The target is the HTH-type transcriptional repressor YtrA.

Target sequence: MPWDFADGLPIWRQIAVRIKSDVAGGRLVPGEKIASVRDLAVQAGVNPNTMQRALAQLEQEGILRTERTSGRYVTEDAAVLEVLRGQLASGIIADLYCKLRAIGMDDDQIVAAVAAWKDEG

Starting nanobody (VHH), numbered sequentially along the chain: QLQLVESGGGLVQAGGSLRLSCTASGSVAFMGWFRQGPGKEREFVAYINWDQGIKYYADSVKGRFTISRDNAKNTLYLQMNSLKSEDTAVYYCAAVISPDSARLVWGKGTRVTVSS

The two are predicted to dock like this:
Amino acid sequence: MPWDFADGLPIWRQIAVRIKSDVAGGRLVPGEKIASVRDLAVQAGVNPNTMQRALAQLEQEGILRTERTSGRYVTEDAAVLEVLRGQLASGIIADLYCKLRAIGMDDDQIVAAVAAWKDEG
Amino acid sequence: QLQLVESGGGLVQAGGSLRLSCTASGSVAFMGWFRQGPGKEREFVAYINWDQGIKYYADSVKGRFTISRDNAKNTLYLQMNSLKSEDTAVYYCAAVISPDSARLVWGKGTRVTVSS
């Protein structure tokens, strides 16, 4: 199945977020070689130019590095990876608060709900 | 170009306290502290997300170190209490300018030495 994309956000940004999540979560490990632009575009069901835009952004952000003739690799910089995890967590928390406030919860209620949450599997 | 200036390092006896400061010359999305002890790789200590004030600590410093910031002074602090010899390291301030980048800007570091 091609990757799922939401409406209202540029496809290349959603690709970038997905790859960052894979890196932070360990599905893509530090130093791992990334599939080619063409192969990734096929996997995602997107135009190669859109995939190239996303990969270029990840290089600019320091998540990927290019080896001149070998391809692109996940960074081995542990400090960059730690910052990435914090950035992604902060985004998830912001979205959580936004959604819970929209259904009428105040901040004290949100904190209490999160603290009481148990993963039931 | 973002500049990070650390201060507050020094020599302290075990069980003592120090407060590190880091002032940023411009806007940041993330700021934190890393440290490198003798013969060790650089390791994470603590960081704070700019927009939400969410704080994260390495397990080795939880309960002893407190990260904070003063928005008006654009300054990050690390209050280090109950210091141990294992805390001896060069402490580096690090920042990310934009939420769209994980590229770190590093300070020059400030040395903390904890003696017995």

All structures and binding effects described here are computed, not measured.

The first step is P99N, in the binder's CDR3 loop. The starting design has no reliably modelled position on the target, so Pro99 has no contacts to describe. The variant ranks better and becomes the template, the design on which further swaps are made. Asn99 makes no lasting contact with the target, so the benefit may be indirect, perhaps from freeing the loop backbone of proline's ring.

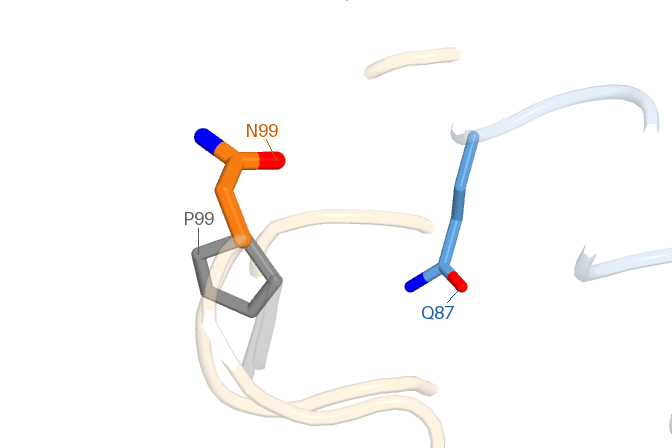
P99N near target Gln87, with the old side chain in gray, the new one in orange and target residues in blue. These views use one predicted model apiece and draw its polar contacts as dashes; the description keeps to bonds found in a majority of the models.

A102R replaces an alanine that only grazes target Glu61, Ile63 and Gln87. The predicted effect is strongly negative, and Ala102 stays. The variant cannot be placed with confidence, possibly because a long, charged side chain is hard to fit so close to the target.

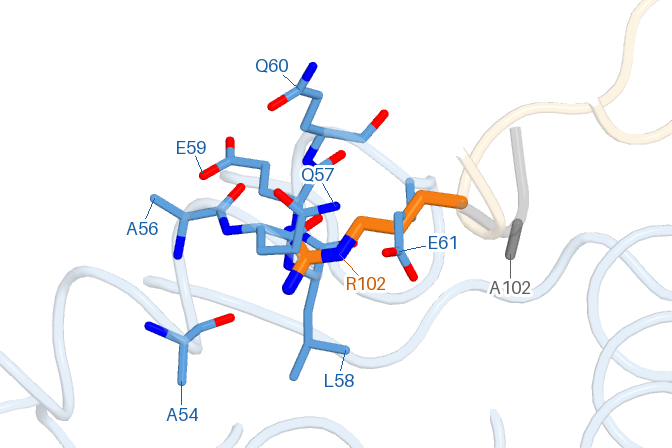
A102R laid onto the template's pose, with target residues including Gln57, Gln60 and Glu61.

Y56F removes the hydroxyl from a tyrosine that rests against target Ala89. This variant is superior by the score and becomes the template. Phe56 lies against both Gly86 and Ala89 of the target. These small residues leave a flat patch of helix, which probably suits a wholly nonpolar ring.

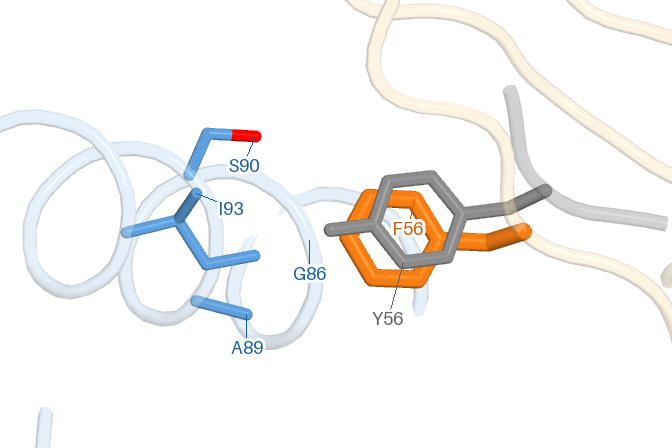
Y56F beside target Gly86, Ala89, Ser90 and Ile93.

Binder Ser101 hydrogen-bonds through its backbone to target Gln87, and S101F gives it an aromatic ring. The design ranks worse and is set aside. Phe101 only brushes target Gln57, Gln60 and Glu61. Binder Phe34 and Leu104 gain contacts with target Val83 and Val80, respectively, but Ala102 loses its backbone bond to target Glu61, and Arg103 leaves target Gly62. The ring seems to shift how the loop sits.

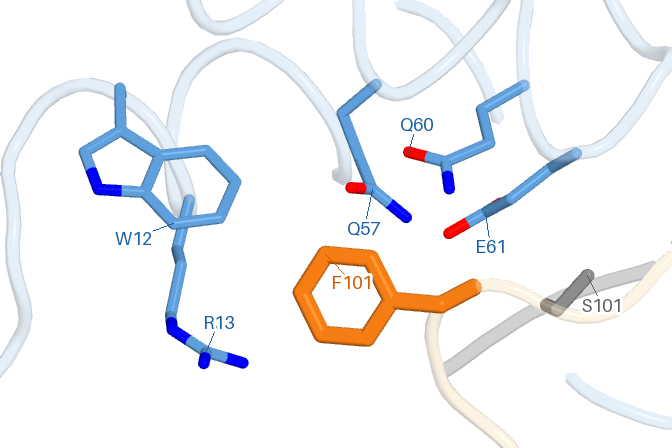
S101F with the template laid onto the new pose, showing target Trp12, Arg13, Gln57, Gln60 and Glu61.

The next step, A102E, changes the alanine whose backbone pairs with that of target Glu61. It is predicted to be very damaging, so the template stands. Glu102 keeps the bond and reaches target Ile63, Leu84 and Gln87, but its negative charge lies close to that of target Glu61. Repulsion, and the cost of putting a carboxylate among nonpolar residues, likely outweigh the added packing.

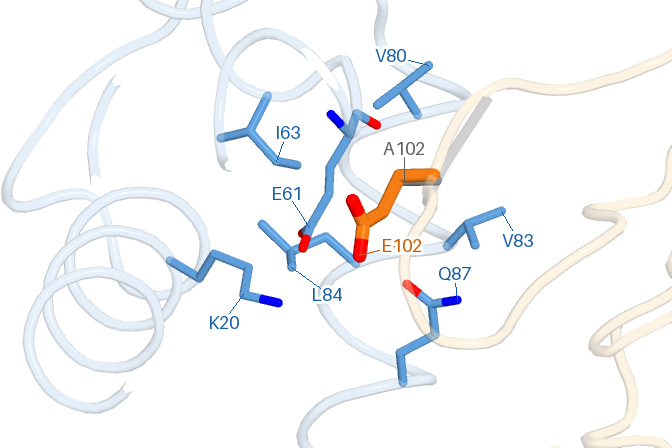
A102E among target residues including Glu61, Ile63, Leu84 and Gln87.

R103M replaces an arginine that hydrogen-bonds to the backbone of target Glu59 and Gln60 and lies against Gly62. The result is far inferior by the score, and Arg103 is kept. No dependable arrangement of the complex emerges. Methionine has much of arginine's length but no side-chain hydrogen-bond donor, which may be what this stretch of target backbone needs.

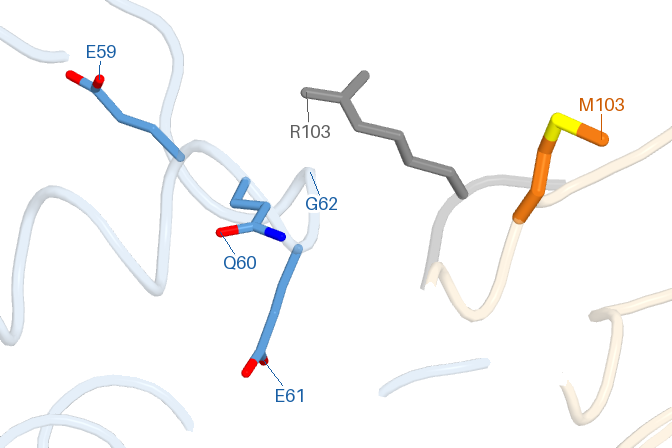
R103M overlaid on the template's pose, next to target Glu59, Gln60, Glu61 and Gly62.

A102M puts a flexible, uncharged side chain in place of the alanine that is backbone-bonded to target Glu61. The predicted effect is negative, and the swap is dropped. Met102 touches target Glu61, Ile63, Val83, Leu84 and Gln87, and binder Leu104 reaches target Val80. However, the bond to Glu61 disappears, as do the Ser101 bond to target Gln87 and the Arg103 contact with target Gly62. Making room for methionine appears to cost the loop its close fit.

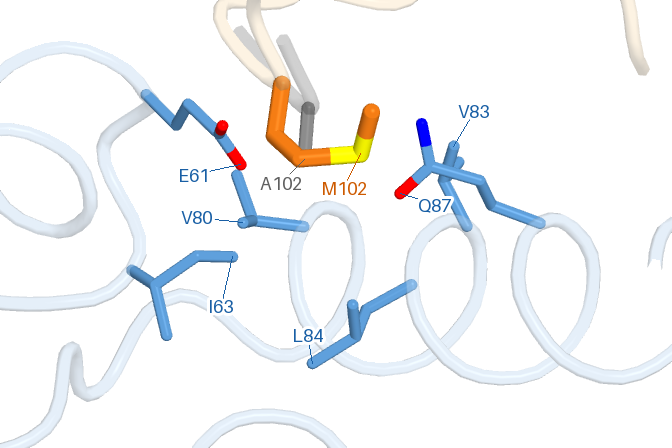
A102M with target Glu61, Ile63, Val80, Val83, Leu84 and Gln87.

In the binder framework, Y47K replaces a tyrosine that leans on target Glu82 and Gly86 and hydrogen-bonds to their backbone. It ranks far worse, leaving the template unchanged. The binder's position becomes uncertain. Although target Glu82 offers an opposite charge, lysine is probably costly to bury against this helix.

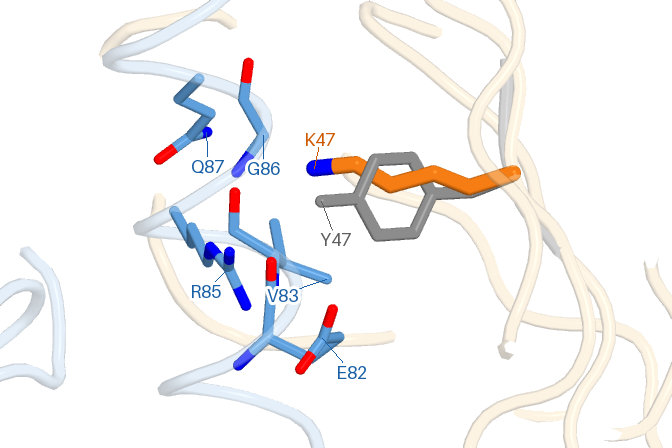
Y47K laid onto the template's pose, along target residues Glu82, Val83, Arg85, Gly86 and Gln87.

N49I exchanges an asparagine in contact with target Ser90 for a branched, nonpolar residue. The swap is predicted to be highly damaging and is not kept. Ile49 touches target Gly86 as well as Ser90, while binder Phe56 loses its contact with Gly86. Isoleucine may crowd that ring, and it offers the serine hydroxyl no polar partner.

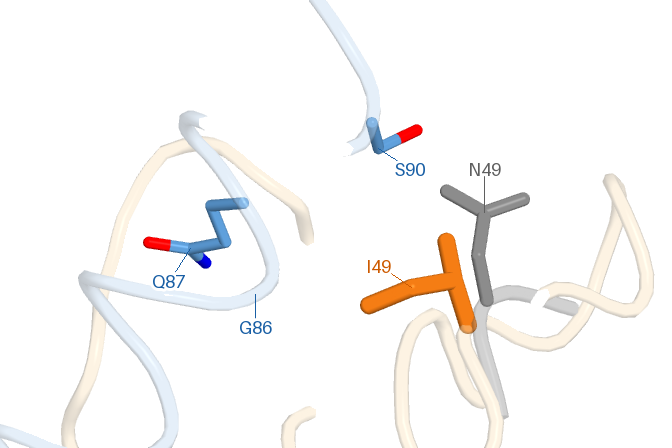
N49I facing target Gly86, Gln87 and Ser90.

R103S shortens the side chain that meets target Gly62 and the backbone of Glu59 and Gln60. The predicted effect is strongly negative, so arginine remains. Ser103 makes only glancing contact with target Gln60 and Glu61. Taken with the methionine variant, this suggests that the position needs both reach and hydrogen-bond donors.

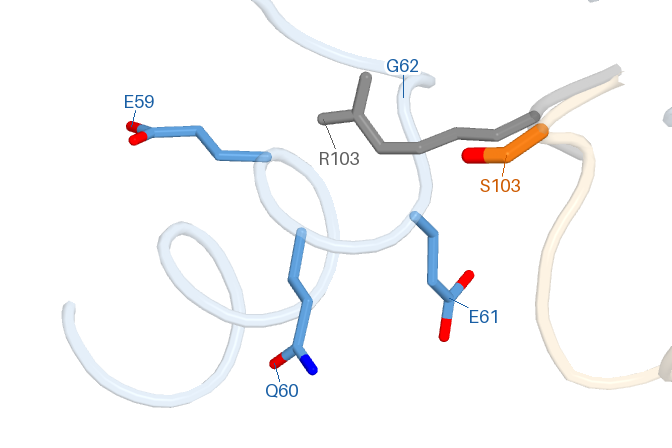
R103S near target Glu59, Gln60, Glu61 and Gly62.

S101R brings a positive charge to the position whose backbone bonds to target Gln87. This variant ranks far worse and is discarded. It has no trustworthy placement, so contacts cannot explain the result, though bulk may again disturb the loop.

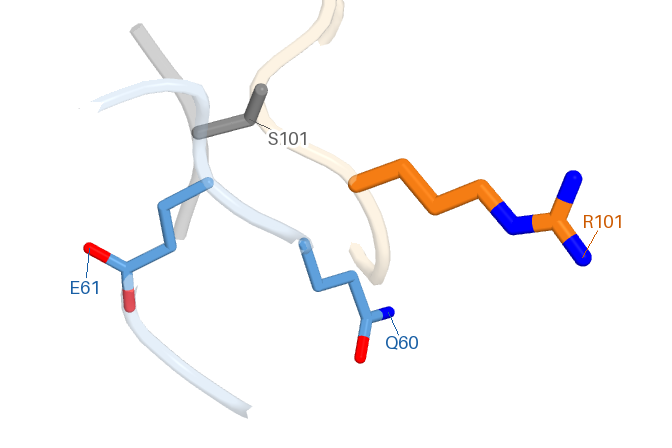
S101R superimposed on the template's pose, beside target Gln60 and Glu61.

S101N replaces the same serine, backbone-bonded to target Gln87, with a somewhat larger polar residue. It is inferior by the score, and Ser101 stays. Asn101 preserves the bond, and binder Leu104 gains a contact with target Val80. The contacts do not account for the drop; the loop may simply prefer serine's small size.

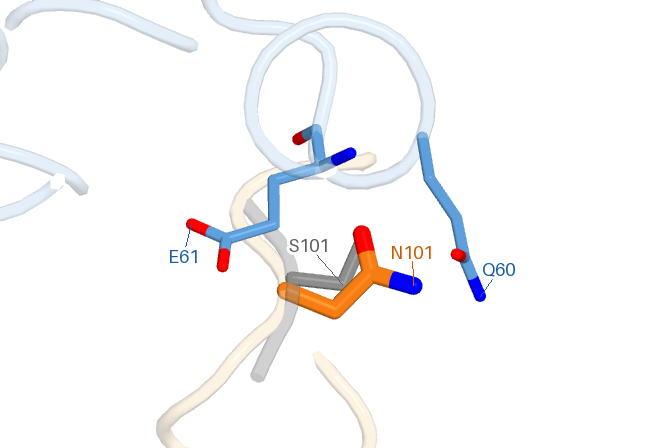
S101N with target Gln60 and Glu61.

F56H changes the ring that covers target Gly86 and Ala89. The swap is predicted to be very damaging, and the template keeps Phe56. His56 merely skims target Gly86, Ala89 and Ser90. A smaller, more polar ring presumably covers this patch less well.

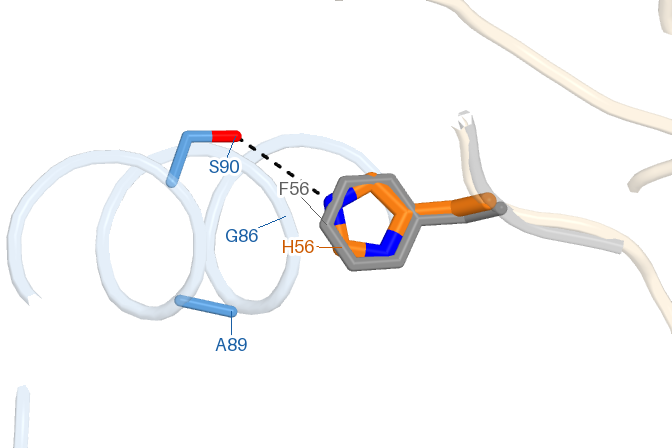
F56H opposite target Gly86, Ala89 and Ser90.

With F56V, the phenylalanine over target Gly86 and Ala89 gives way to a compact nonpolar residue. The design ranks far worse and is not carried forward. Val56 has no consistent contact with the target. Binder Arg103 gains a backbone bond with target Glu61, while Tyr47 loses its bond to target Gly86. Nonpolar character alone seems insufficient without the ring's reach.

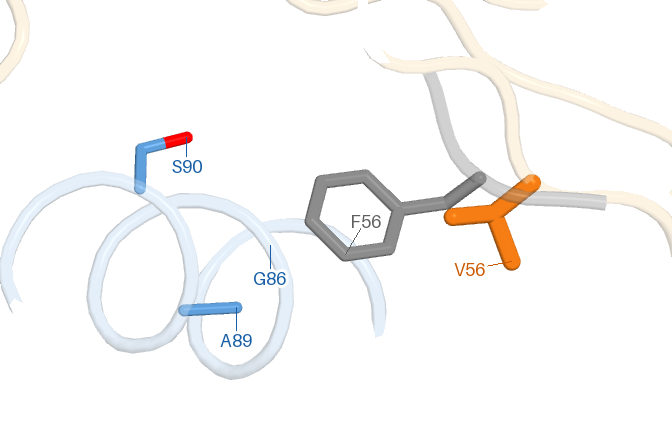
F56V shown with target Gly86, Ala89 and Ser90.

Y47L places an aliphatic side chain where tyrosine contacts target Glu82 and Gly86 and bonds to their backbone. It is predicted to be advantageous, and the variant becomes the template. Leu47 gives up those contacts and settles against target Val83. New hydrogen bonds run from binder Asn49 to target Ser90 and from binder Ser101 to the backbone of target Glu61. Leucine is a natural partner for valine, and its smaller size may let other parts of the binder sit closer.

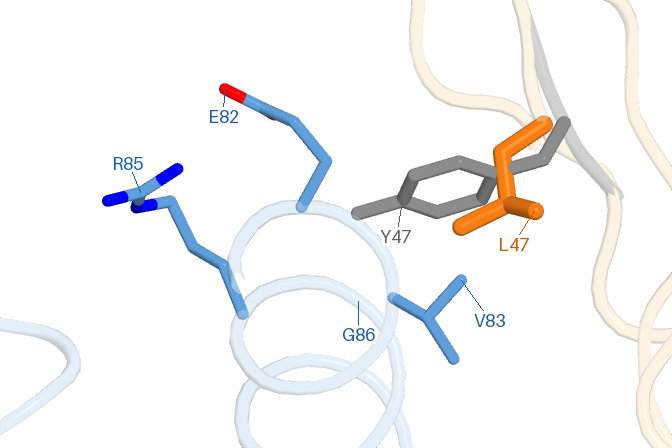
Y47L alongside target Glu82, Val83, Arg85 and Gly86.

F56K substitutes a flexible, charged chain for the ring on target Gly86 and Ala89. It is far inferior by the score, and Phe56 is retained. The complex can no longer be modelled with confidence, plausibly because lysine offers this uncharged patch no flat, nonpolar face.

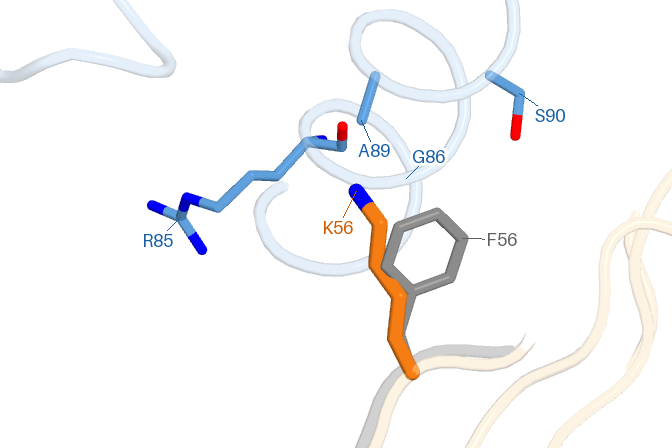
F56K laid onto the template's pose, near target Arg85, Gly86, Ala89 and Ser90.

The best design of the series carries Y47L, Y56F and P99N. It ranks far better than the start, and its interface is predicted with confidence.

Final sequence: QLQLVESGGGLVQAGGSLRLSCTASGSVAFMGWFRQGPGKEREFVALINWDQGIKFYADSVKGRFTISRDNAKNTLYLQMNSLKSEDTAVYYCAAVISNDSARLVWGKGTRVTVSS

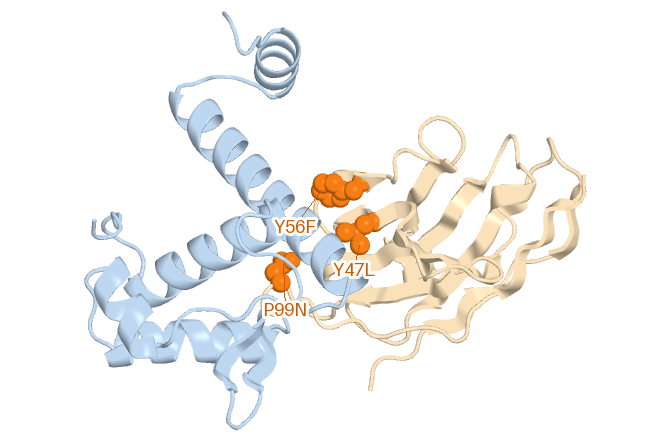
The whole final complex, with the target in pale blue, the binder in pale orange and side chains that differ from the start as orange spheres.

Against YtrA, the predictions favor a binder that lays nonpolar side chains along the target helix from Ala79 to Ile93. Binder Leu47, Val96, Ala102 and Leu104 gather around target Val83, while binder Phe34 and Trp106 cover target Ala79 and binder Phe44 meets target Glu82. Farther along, binder Phe30 and Phe56 lie over target Gly86, and binder Ile54 reaches target Ser90 and Ile93. Of the residues tried, phenylalanine ranks best at binder position 56, leucine at 47, and asparagine, a polar partner for target Ser90, at 49.

The predictions also favor a CDR3 that fits closely against the target backbone from Glu59 to Gly62. That means a small serine at 101, alanine at 102 and the long, hydrogen-bonding arginine at 103, with asparagine preferred to proline at 99. They disfavor larger residues at 101 and 102, especially charged ones, along with lysine at 47, short or polar replacements at 56, isoleucine at 49 and the loss of Arg103. Extra packing does not appear to pay when it disturbs the loop's hydrogen bonds or brings like charges together.